Scientist: The target is a bacterial protein annotated as containing a tetracyclin repressor-like C-terminal domain.

Target sequence: MSIACKVGGCSSLVQPELVDHVLCLDHFLSDIQERSSSFARQLSADGPAGPLRRAVIQFIMVAAAKIALIGTENPPKEQLLRGRLLNAMLMLAELREHFDKAAASQAGP

Starting binder: SRAALEALKAKVRRLWKRLVRAIRLARESLDEYLAENGPGGPKGREFIAEFELIKARQAELRGHYRRLMAQ

Folding the sequences together gives this model.
């Protein structure tokens, strides 16, 4: 059974590897680009990364796996770069939280 | 406690090593992207700015790292 892409106006079919996304390949790649930019903006904003951490890690892992599985000969360099920048930004946010906790502990007893 | 401090130092040291590697990998990917696409386009400038922010935040945290490890 073939499933059509969920984007309005799109008549392309969803490849088997993308059934859980309900997107054709073109819209899946666009979605990855859009989500990467959104995560980068959220991580660039000053704030705790706790709730965002799981979403970013899952996004990086799933996007990389799906792109490889679809069989593009090379992963898009832009998406690899986006993933590595997001990972580094997330790690900085996590380390900041540890340092903030350590500083608070030193302010007391 | 001293045990809690040493546990924190060990955890942070491990995370710091992973951060250094993550930044190196991001730099390599940035260099590859720019070699293919040029640094002057809006995406290239955005990626450069994001990487520079990462480096600036790392530099800020390096002082905190050194102070924690010196305890």
């Amino acid at each position: 059974m073939s499933i059509a892409c969920k984007v309005g106006g799109c008549s392309s079919l969803v490849q088997p590897e993308l059934v859980d996304h309900v997107l054709c390949l073109d819209h899946f790649l666009s979605d990855i680009q859009e989500r990467s930019s959104s995560f980068a903006r959220q991580l660039s904003a000053d704030g705790p990364a706790g709730p965002l951490r799981r979403a970013v890690i899952q996004f990086i892992m799933v996007a990389a796996a799906k792109i490889a599985l679809i069989g593009t000969e090379n992963p898009p360099k832009e998406q690899l770069l986006r993933g590595r920048l997001l990972n580094a930004m997330l790690m900085l946010a996590e380390l900041r939280e540890h340092f903030d906790k350590a500083a608070a502990s030193q302010a007391g007893p | 406690s001293r045990a809690a401090l040493e546990a924190l130092k060990a955890k942070v040291r491990r995370l710091w090593k992973r951060l250094v590697r993550a930044i190196r990998l991001a730099r390599e990917s940035l260099d590859e992207y720019l070699a293919e696409n040029g640094p002057g386009g809006p995406k290239g400038r955005e990626f450069i700015a994001e990487f520079e922010l990462i480096k600036a935040r790392q530099a800020e945290l390096r002082g905190h790292y050194r102070r924690l490890m010196a305890q």

Where does the binder sit?

Colleague: Its two helices lie along a mostly helical stretch of the target, from about Glu78 to Gln106, where hydrophobic side chains mix with charged ones. Nothing here is measured: structures and binding effects all come from computation. Each variant is compared with the reference, the best design so far.

Scientist: What does S29Y+H64W do? Binder Ser29 touches target Leu81 and hydrogen-bonds to Arg84, while His64 meets target Phe99.

Colleague: It underperforms badly in silico. The complex cannot be modelled reliably, so contacts offer no explanation, though either larger ring might crowd the interface.

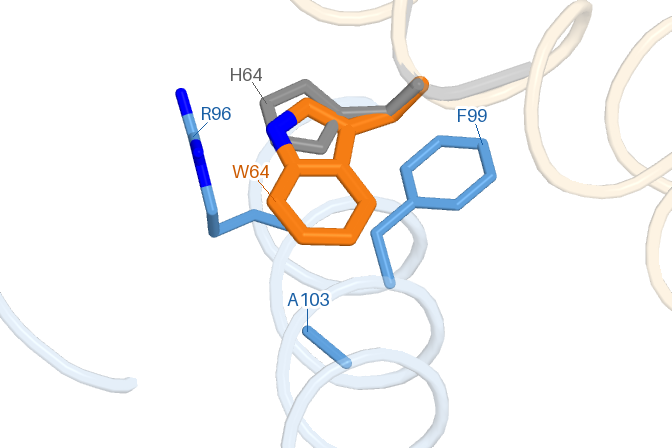
H64W overlaid on the earlier pose, with the old side chain gray, the new one orange, and target Arg96, Phe99 and Ala103 blue. Dashes in these pictures mark polar contacts in a single prediction; a bond that most other predictions lack is treated as absent in the text.

Scientist: And F51H+L53A? Phe51 rests against target Leu85, and Leu53 against target Ser44.

Colleague: That scores far below the reference, with no dependable pose. Both replacements reduce hydrophobic surface, which may matter, but their effects cannot be separated.

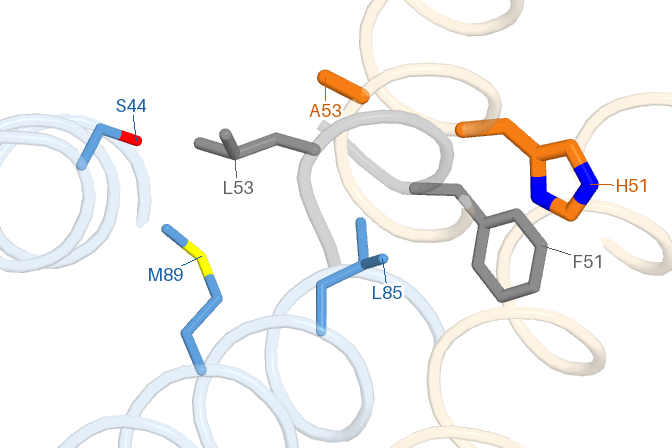
F51H+L53A overlaid on the earlier pose, near target Ser44, Leu85 and Met89.

Scientist: L61M changes a leucine contacting target Leu92, Arg96 and Phe99.

Colleague: It is predicted to be neutral, so Leu61 stays. Methionine loses Leu92 but keeps the others, apparently an adequate hydrophobic substitute.

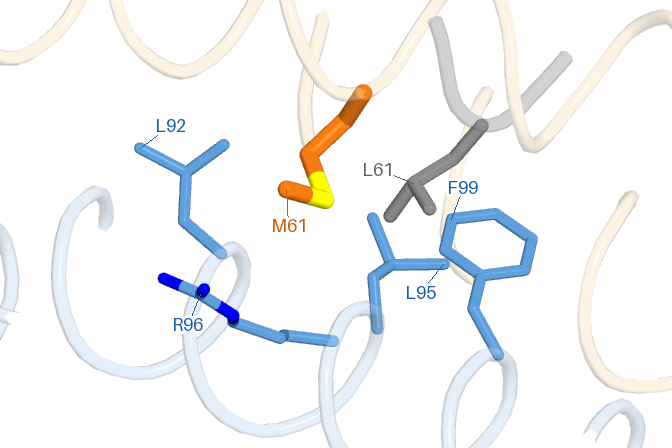
L61M with target Leu92, Leu95, Arg96 and Phe99.

Scientist: What about S29D+L68F? Ser29 bonds to target Arg84, and Leu68 touches target Phe99.

Colleague: The pair comes out ahead in the prediction and becomes the reference. Asp29 forms a salt bridge with Arg84 and adds target Leu80, while Phe68 covers Phe99 and target Ala102. Charge pairing, broader hydrophobic contact or both could be responsible.

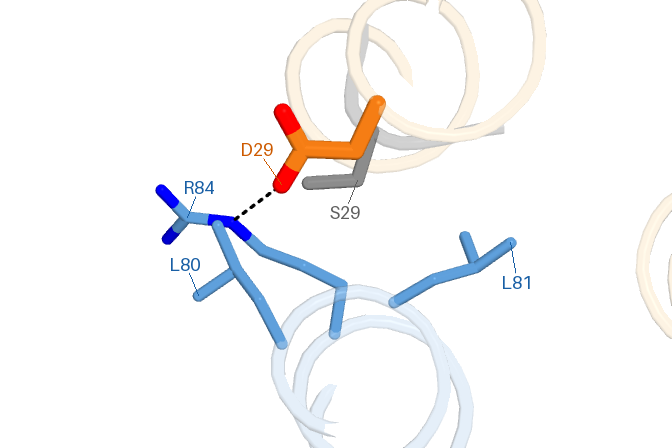
S29D with target Leu80, Leu81 and Arg84.

Scientist: In that reference, Glu50 pairs with target Arg82 and touches Leu85. How does E50G fare?

Colleague: It is predicted to bind worse and is dropped. Glycine makes no lasting contact, and binder Phe47 loses Leu85. Giving up these interactions probably costs it in this pose.

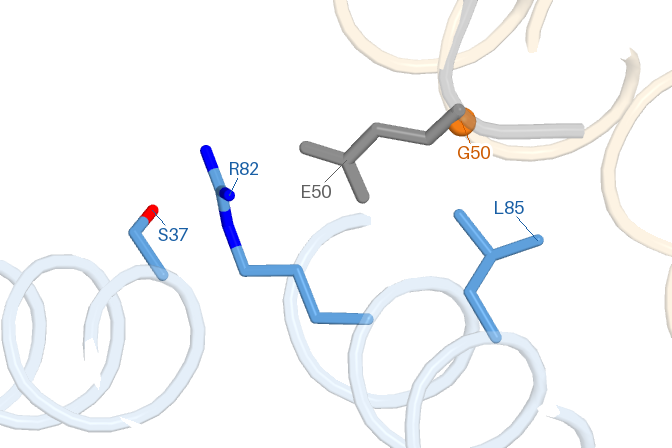
E50G with target Ser37, Arg82 and Leu85.

Scientist: L25D puts an acid where leucine leans against target Arg84.

Colleague: The prediction is essentially unchanged, and Leu25 stays. Asp25 does form a salt bridge with Arg84, but perhaps adds little because binder Asp29 already pairs with it.

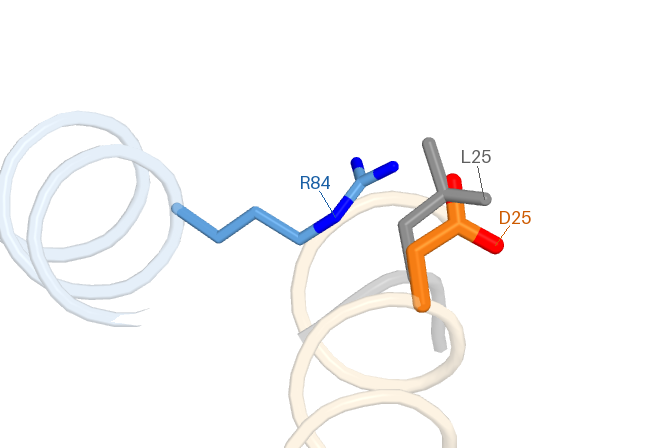
L25D beside target Arg84.

Scientist: R57E reverses a charge. Arg57 hydrogen-bonds to the backbone of target Ser44 and touches Leu92.

Colleague: This variant outperforms the reference in silico and replaces it. Glu57 pairs with target Arg96 and contacts Val56, Met89 and Leu92. An acid likely suits Arg96 better than another arginine does. Elsewhere, binder Arg21 gains a salt bridge to target Asp20, and binder Glu46 to target Lys66.

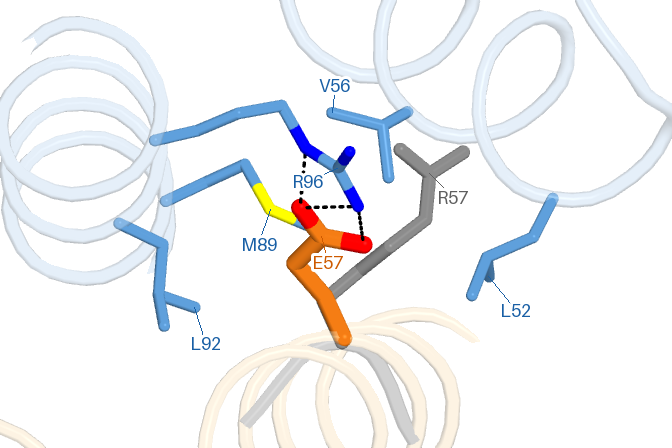
R57E, with the old binder overlaid on the new pose, near target Leu52, Val56, Met89, Leu92 and Arg96.

Scientist: Then E36M+E50G? Glu36 pairs with target Lys77, and Glu50 now lies against target Phe59.

Colleague: Together they are predicted to be beneficial, and both carry forward. Met36 has no persistent contact and Gly50 only grazes Phe59, but binder Tyr33 and Lys43 gain hydrogen bonds to target Glu78 and the Glu73 backbone. Glu50 had already lost its Arg82 pairing, so it may now be cheaper to remove. Neither replacement can take sole credit.

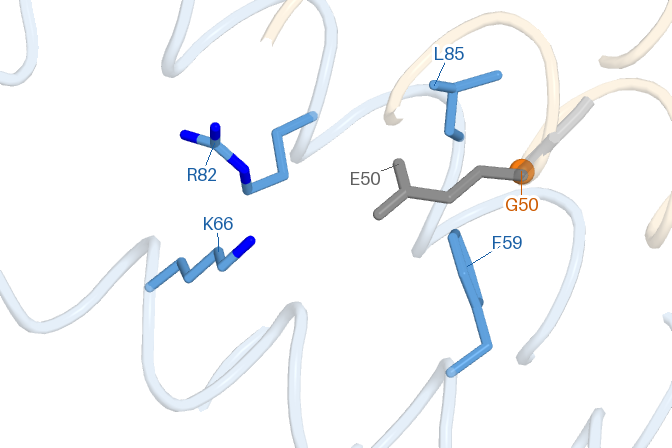
E50G with target Phe59, Lys66, Arg82 and Leu85.

Scientist: What happens with L30Y+E57Q? Leu30 touches target Leu81, and Glu57 pairs with target Arg96.

Colleague: It falls far behind in the prediction. Tyr30 hardly reaches Leu81, and uncharged Gln57 loses the salt bridge and target Met89. Either loss could matter, even though binder Glu60 picks up Arg96.

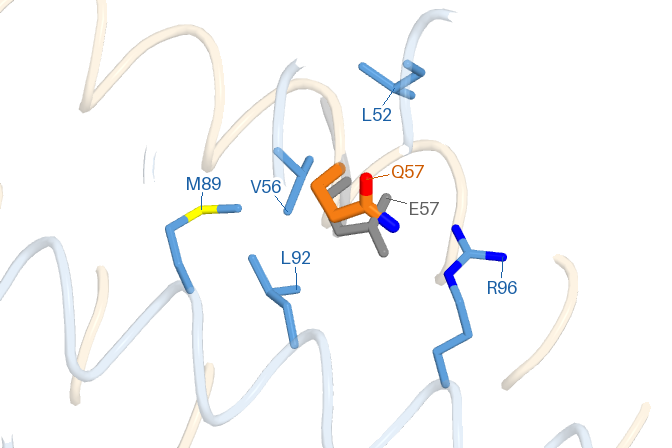
E57Q with target Leu52, Val56, Met89, Leu92 and Arg96.

Scientist: D29W+E46D alters Asp29, paired with target Arg84, and Glu46, paired with target Lys66 and Arg82.

Colleague: It scores below the reference. Trp29 touches target Glu17, Leu80 and Arg84 but cannot form a salt bridge, and Asp46 keeps only Lys66. The lost charge pairs are a plausible cause.

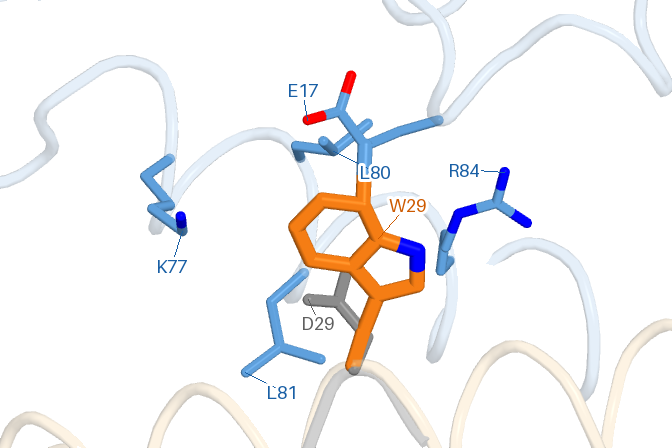
D29W with target Glu17, Lys77, Leu80, Leu81 and Arg84.

Scientist: And Y65L, where tyrosine meets target Phe99?

Colleague: It scores level with the reference, which stays. Leucine also reaches Phe99, suggesting that an aromatic ring is optional here.

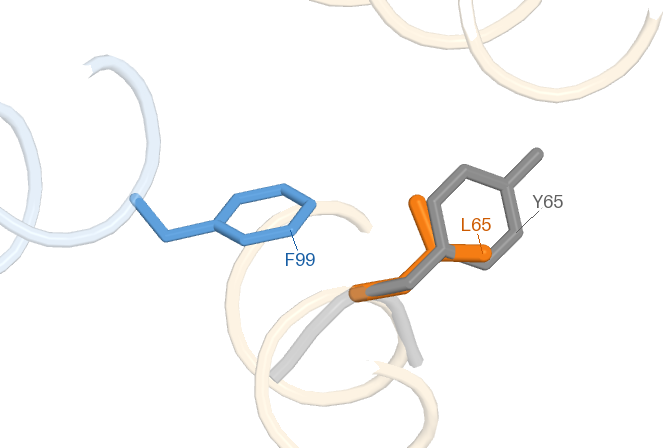
Y65L beside target Phe99.

Scientist: How about L25S+E46D? Leu25 only brushes target Asp20 and Arg84, while Glu46 bridges target Lys66 and Arg82.

Colleague: Predicted binding is much worse. Ser25 remains marginal, and Asp46 loses both salt bridges. That points toward position 46, though this pair cannot establish it.

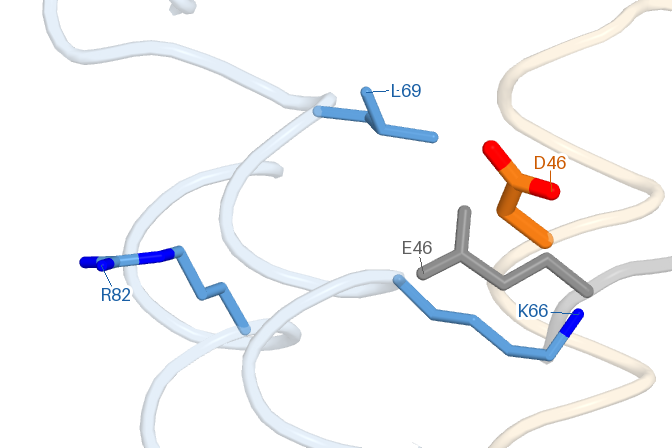
E46D with target Lys66, Leu69 and Arg82.

Scientist: A56R lengthens a binder alanine that scarcely reaches target Leu52.

Colleague: The predicted effect is neutral, so it is not kept. Arginine lies against Leu52 but gains no charged partner, which may be why it adds little.

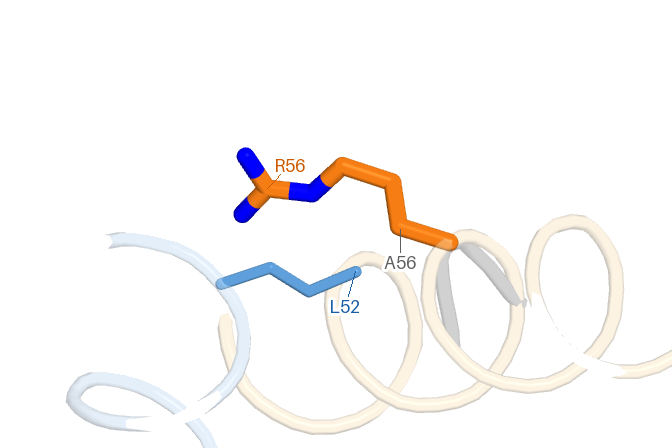
A56R beside target Leu52.

Scientist: What does E46D do alone, at the glutamate between target Lys66 and Arg82?

Colleague: It is predicted to be strongly deleterious. Asp46 holds no stable contact, and the hydrogen bonds from binder Tyr33 and Lys43 disappear. The charge is unchanged, so reach is the likely issue: one carbon shorter, aspartate misses Arg82 in every variant carrying it.

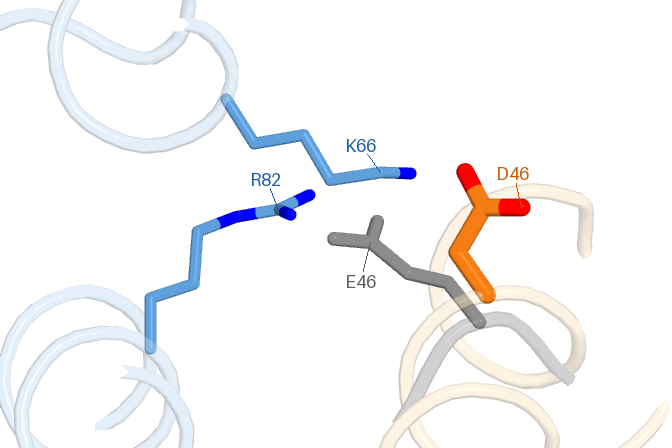
E46D with target Lys66 and Arg82.

Scientist: Consider D29T+L61W. Asp29 pairs with target Arg84, and Leu61 contacts target Leu92, Arg96 and Phe99.

Colleague: The variant underperforms by a wide margin in silico. Thr29 offers Arg84 only a hydrogen bond, and Trp61 loses Leu92. Methionine lost that contact without a predicted cost, so tryptophan's bulk or the missing charge seems likelier.

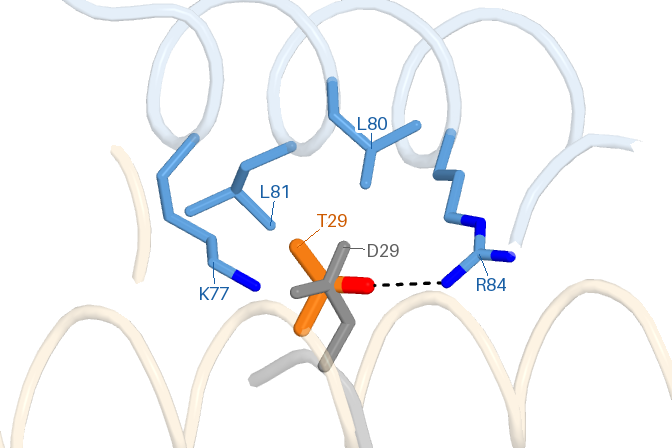
D29T with target Lys77, Leu80, Leu81 and Arg84.

Scientist: D29E+E57D keeps both charges, at the positions paired with target Arg84 and Arg96.

Colleague: It scores far below the reference. Both salt bridges survive, but Glu29 loses target Leu81, Asp57 loses target Val56 and Met89, and binder Leu53 loses target Ala55 and Val56. Side-chain length appears to matter beyond charge, at one position or both.

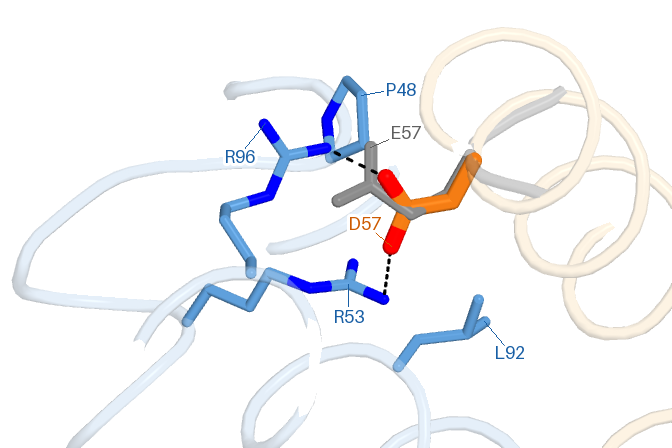
E57D, with the old binder overlaid on the new pose, near target Pro48, Arg53, Leu92 and Arg96.

Scientist: And L19F+L25I? Leu19 nestles among target Ala88, Met91, Leu92 and Leu95, while Leu25 skims target Asp20 and Arg84.

Colleague: That comes out far behind in the prediction. Phe19 loses Ala88, Ile25 touches Arg84, and binder Leu53 again loses target Ala55 and Val56. The ring may fit poorly and shift the binder, but isoleucine could contribute.

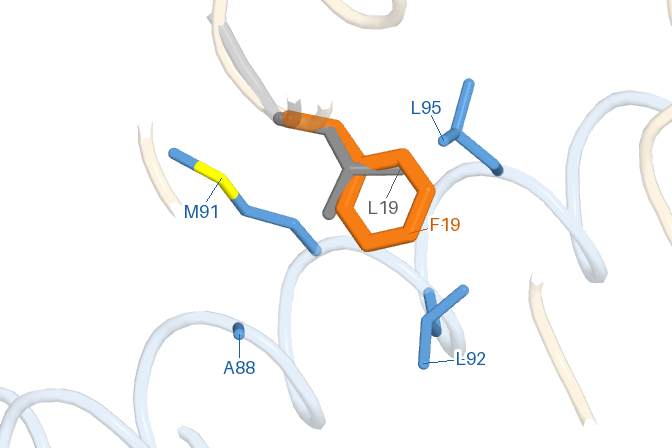
L19F with target Ala88, Met91, Leu92 and Leu95.

Scientist: K43V removes a lysine that pairs with target Glu78 and hydrogen-bonds to the Glu73 backbone.

Colleague: It performs about the same in silico, and Lys43 stays. Valine keeps only a nonpolar contact with Glu78, so those polar bonds appear dispensable.

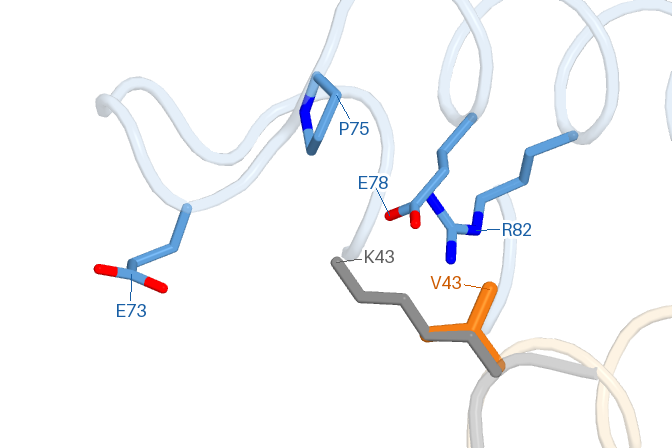
K43V with target Glu73, Pro75, Glu78 and Arg82.

Scientist: What of Q71Y? The binder's terminal Gln71 hydrogen-bonds to target Gln106.

Colleague: It is predicted to be neutral and is not adopted. Tyrosine rests against Gln106 instead, suggesting a tolerant edge of the interface.

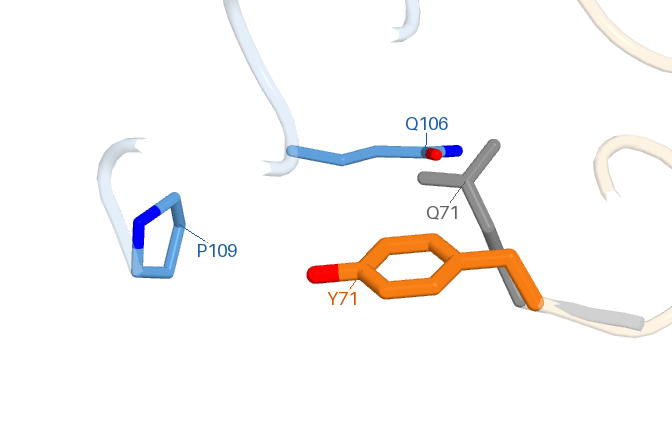
Q71Y with target Gln106 and Pro109.

Scientist: Which design is best overall?

Colleague: The one carrying S29D+E36M+E50G+R57E+L68F, which is predicted to bind far better than the start and has a confidently modelled interface.

Final binder: SRAALEALKAKVRRLWKRLVRAIRLAREDLDEYLAMNGPGGPKGREFIAGFELIKAEQAELRGHYRRFMAQ

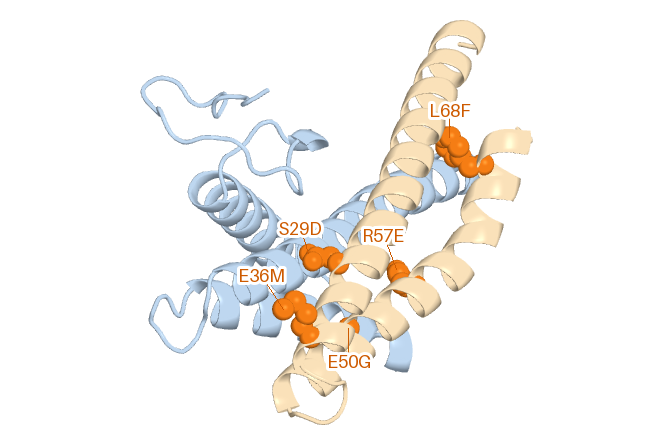
The final complex, with the target pale blue, the binder pale orange and side chains differing from the start as orange spheres.

Scientist: So what does this target want from a binder?

Colleague: The predictions favor hydrophobic side chains along the target's Leu81, Leu85, Met89, Leu92, Leu95 and Phe99. The binder supplies these through Leu19, Leu30, Phe47, Phe51, Leu53, Ile54, Leu61 and Phe68. Around them, they favor acids of particular lengths: Asp29 for target Arg84, Glu46 for target Lys66 and Arg82, and Glu57 for target Arg96. Binder positions 43, 56, 65 and 71 look tolerant.

The clearest thing to avoid is shortening Glu46. The predictions also disfavor changing the length or charge of Asp29 and Glu57, making Phe51 polar, trimming Leu53, or placing large rings at 19, 30, 61 and 64, although that evidence comes from paired replacements.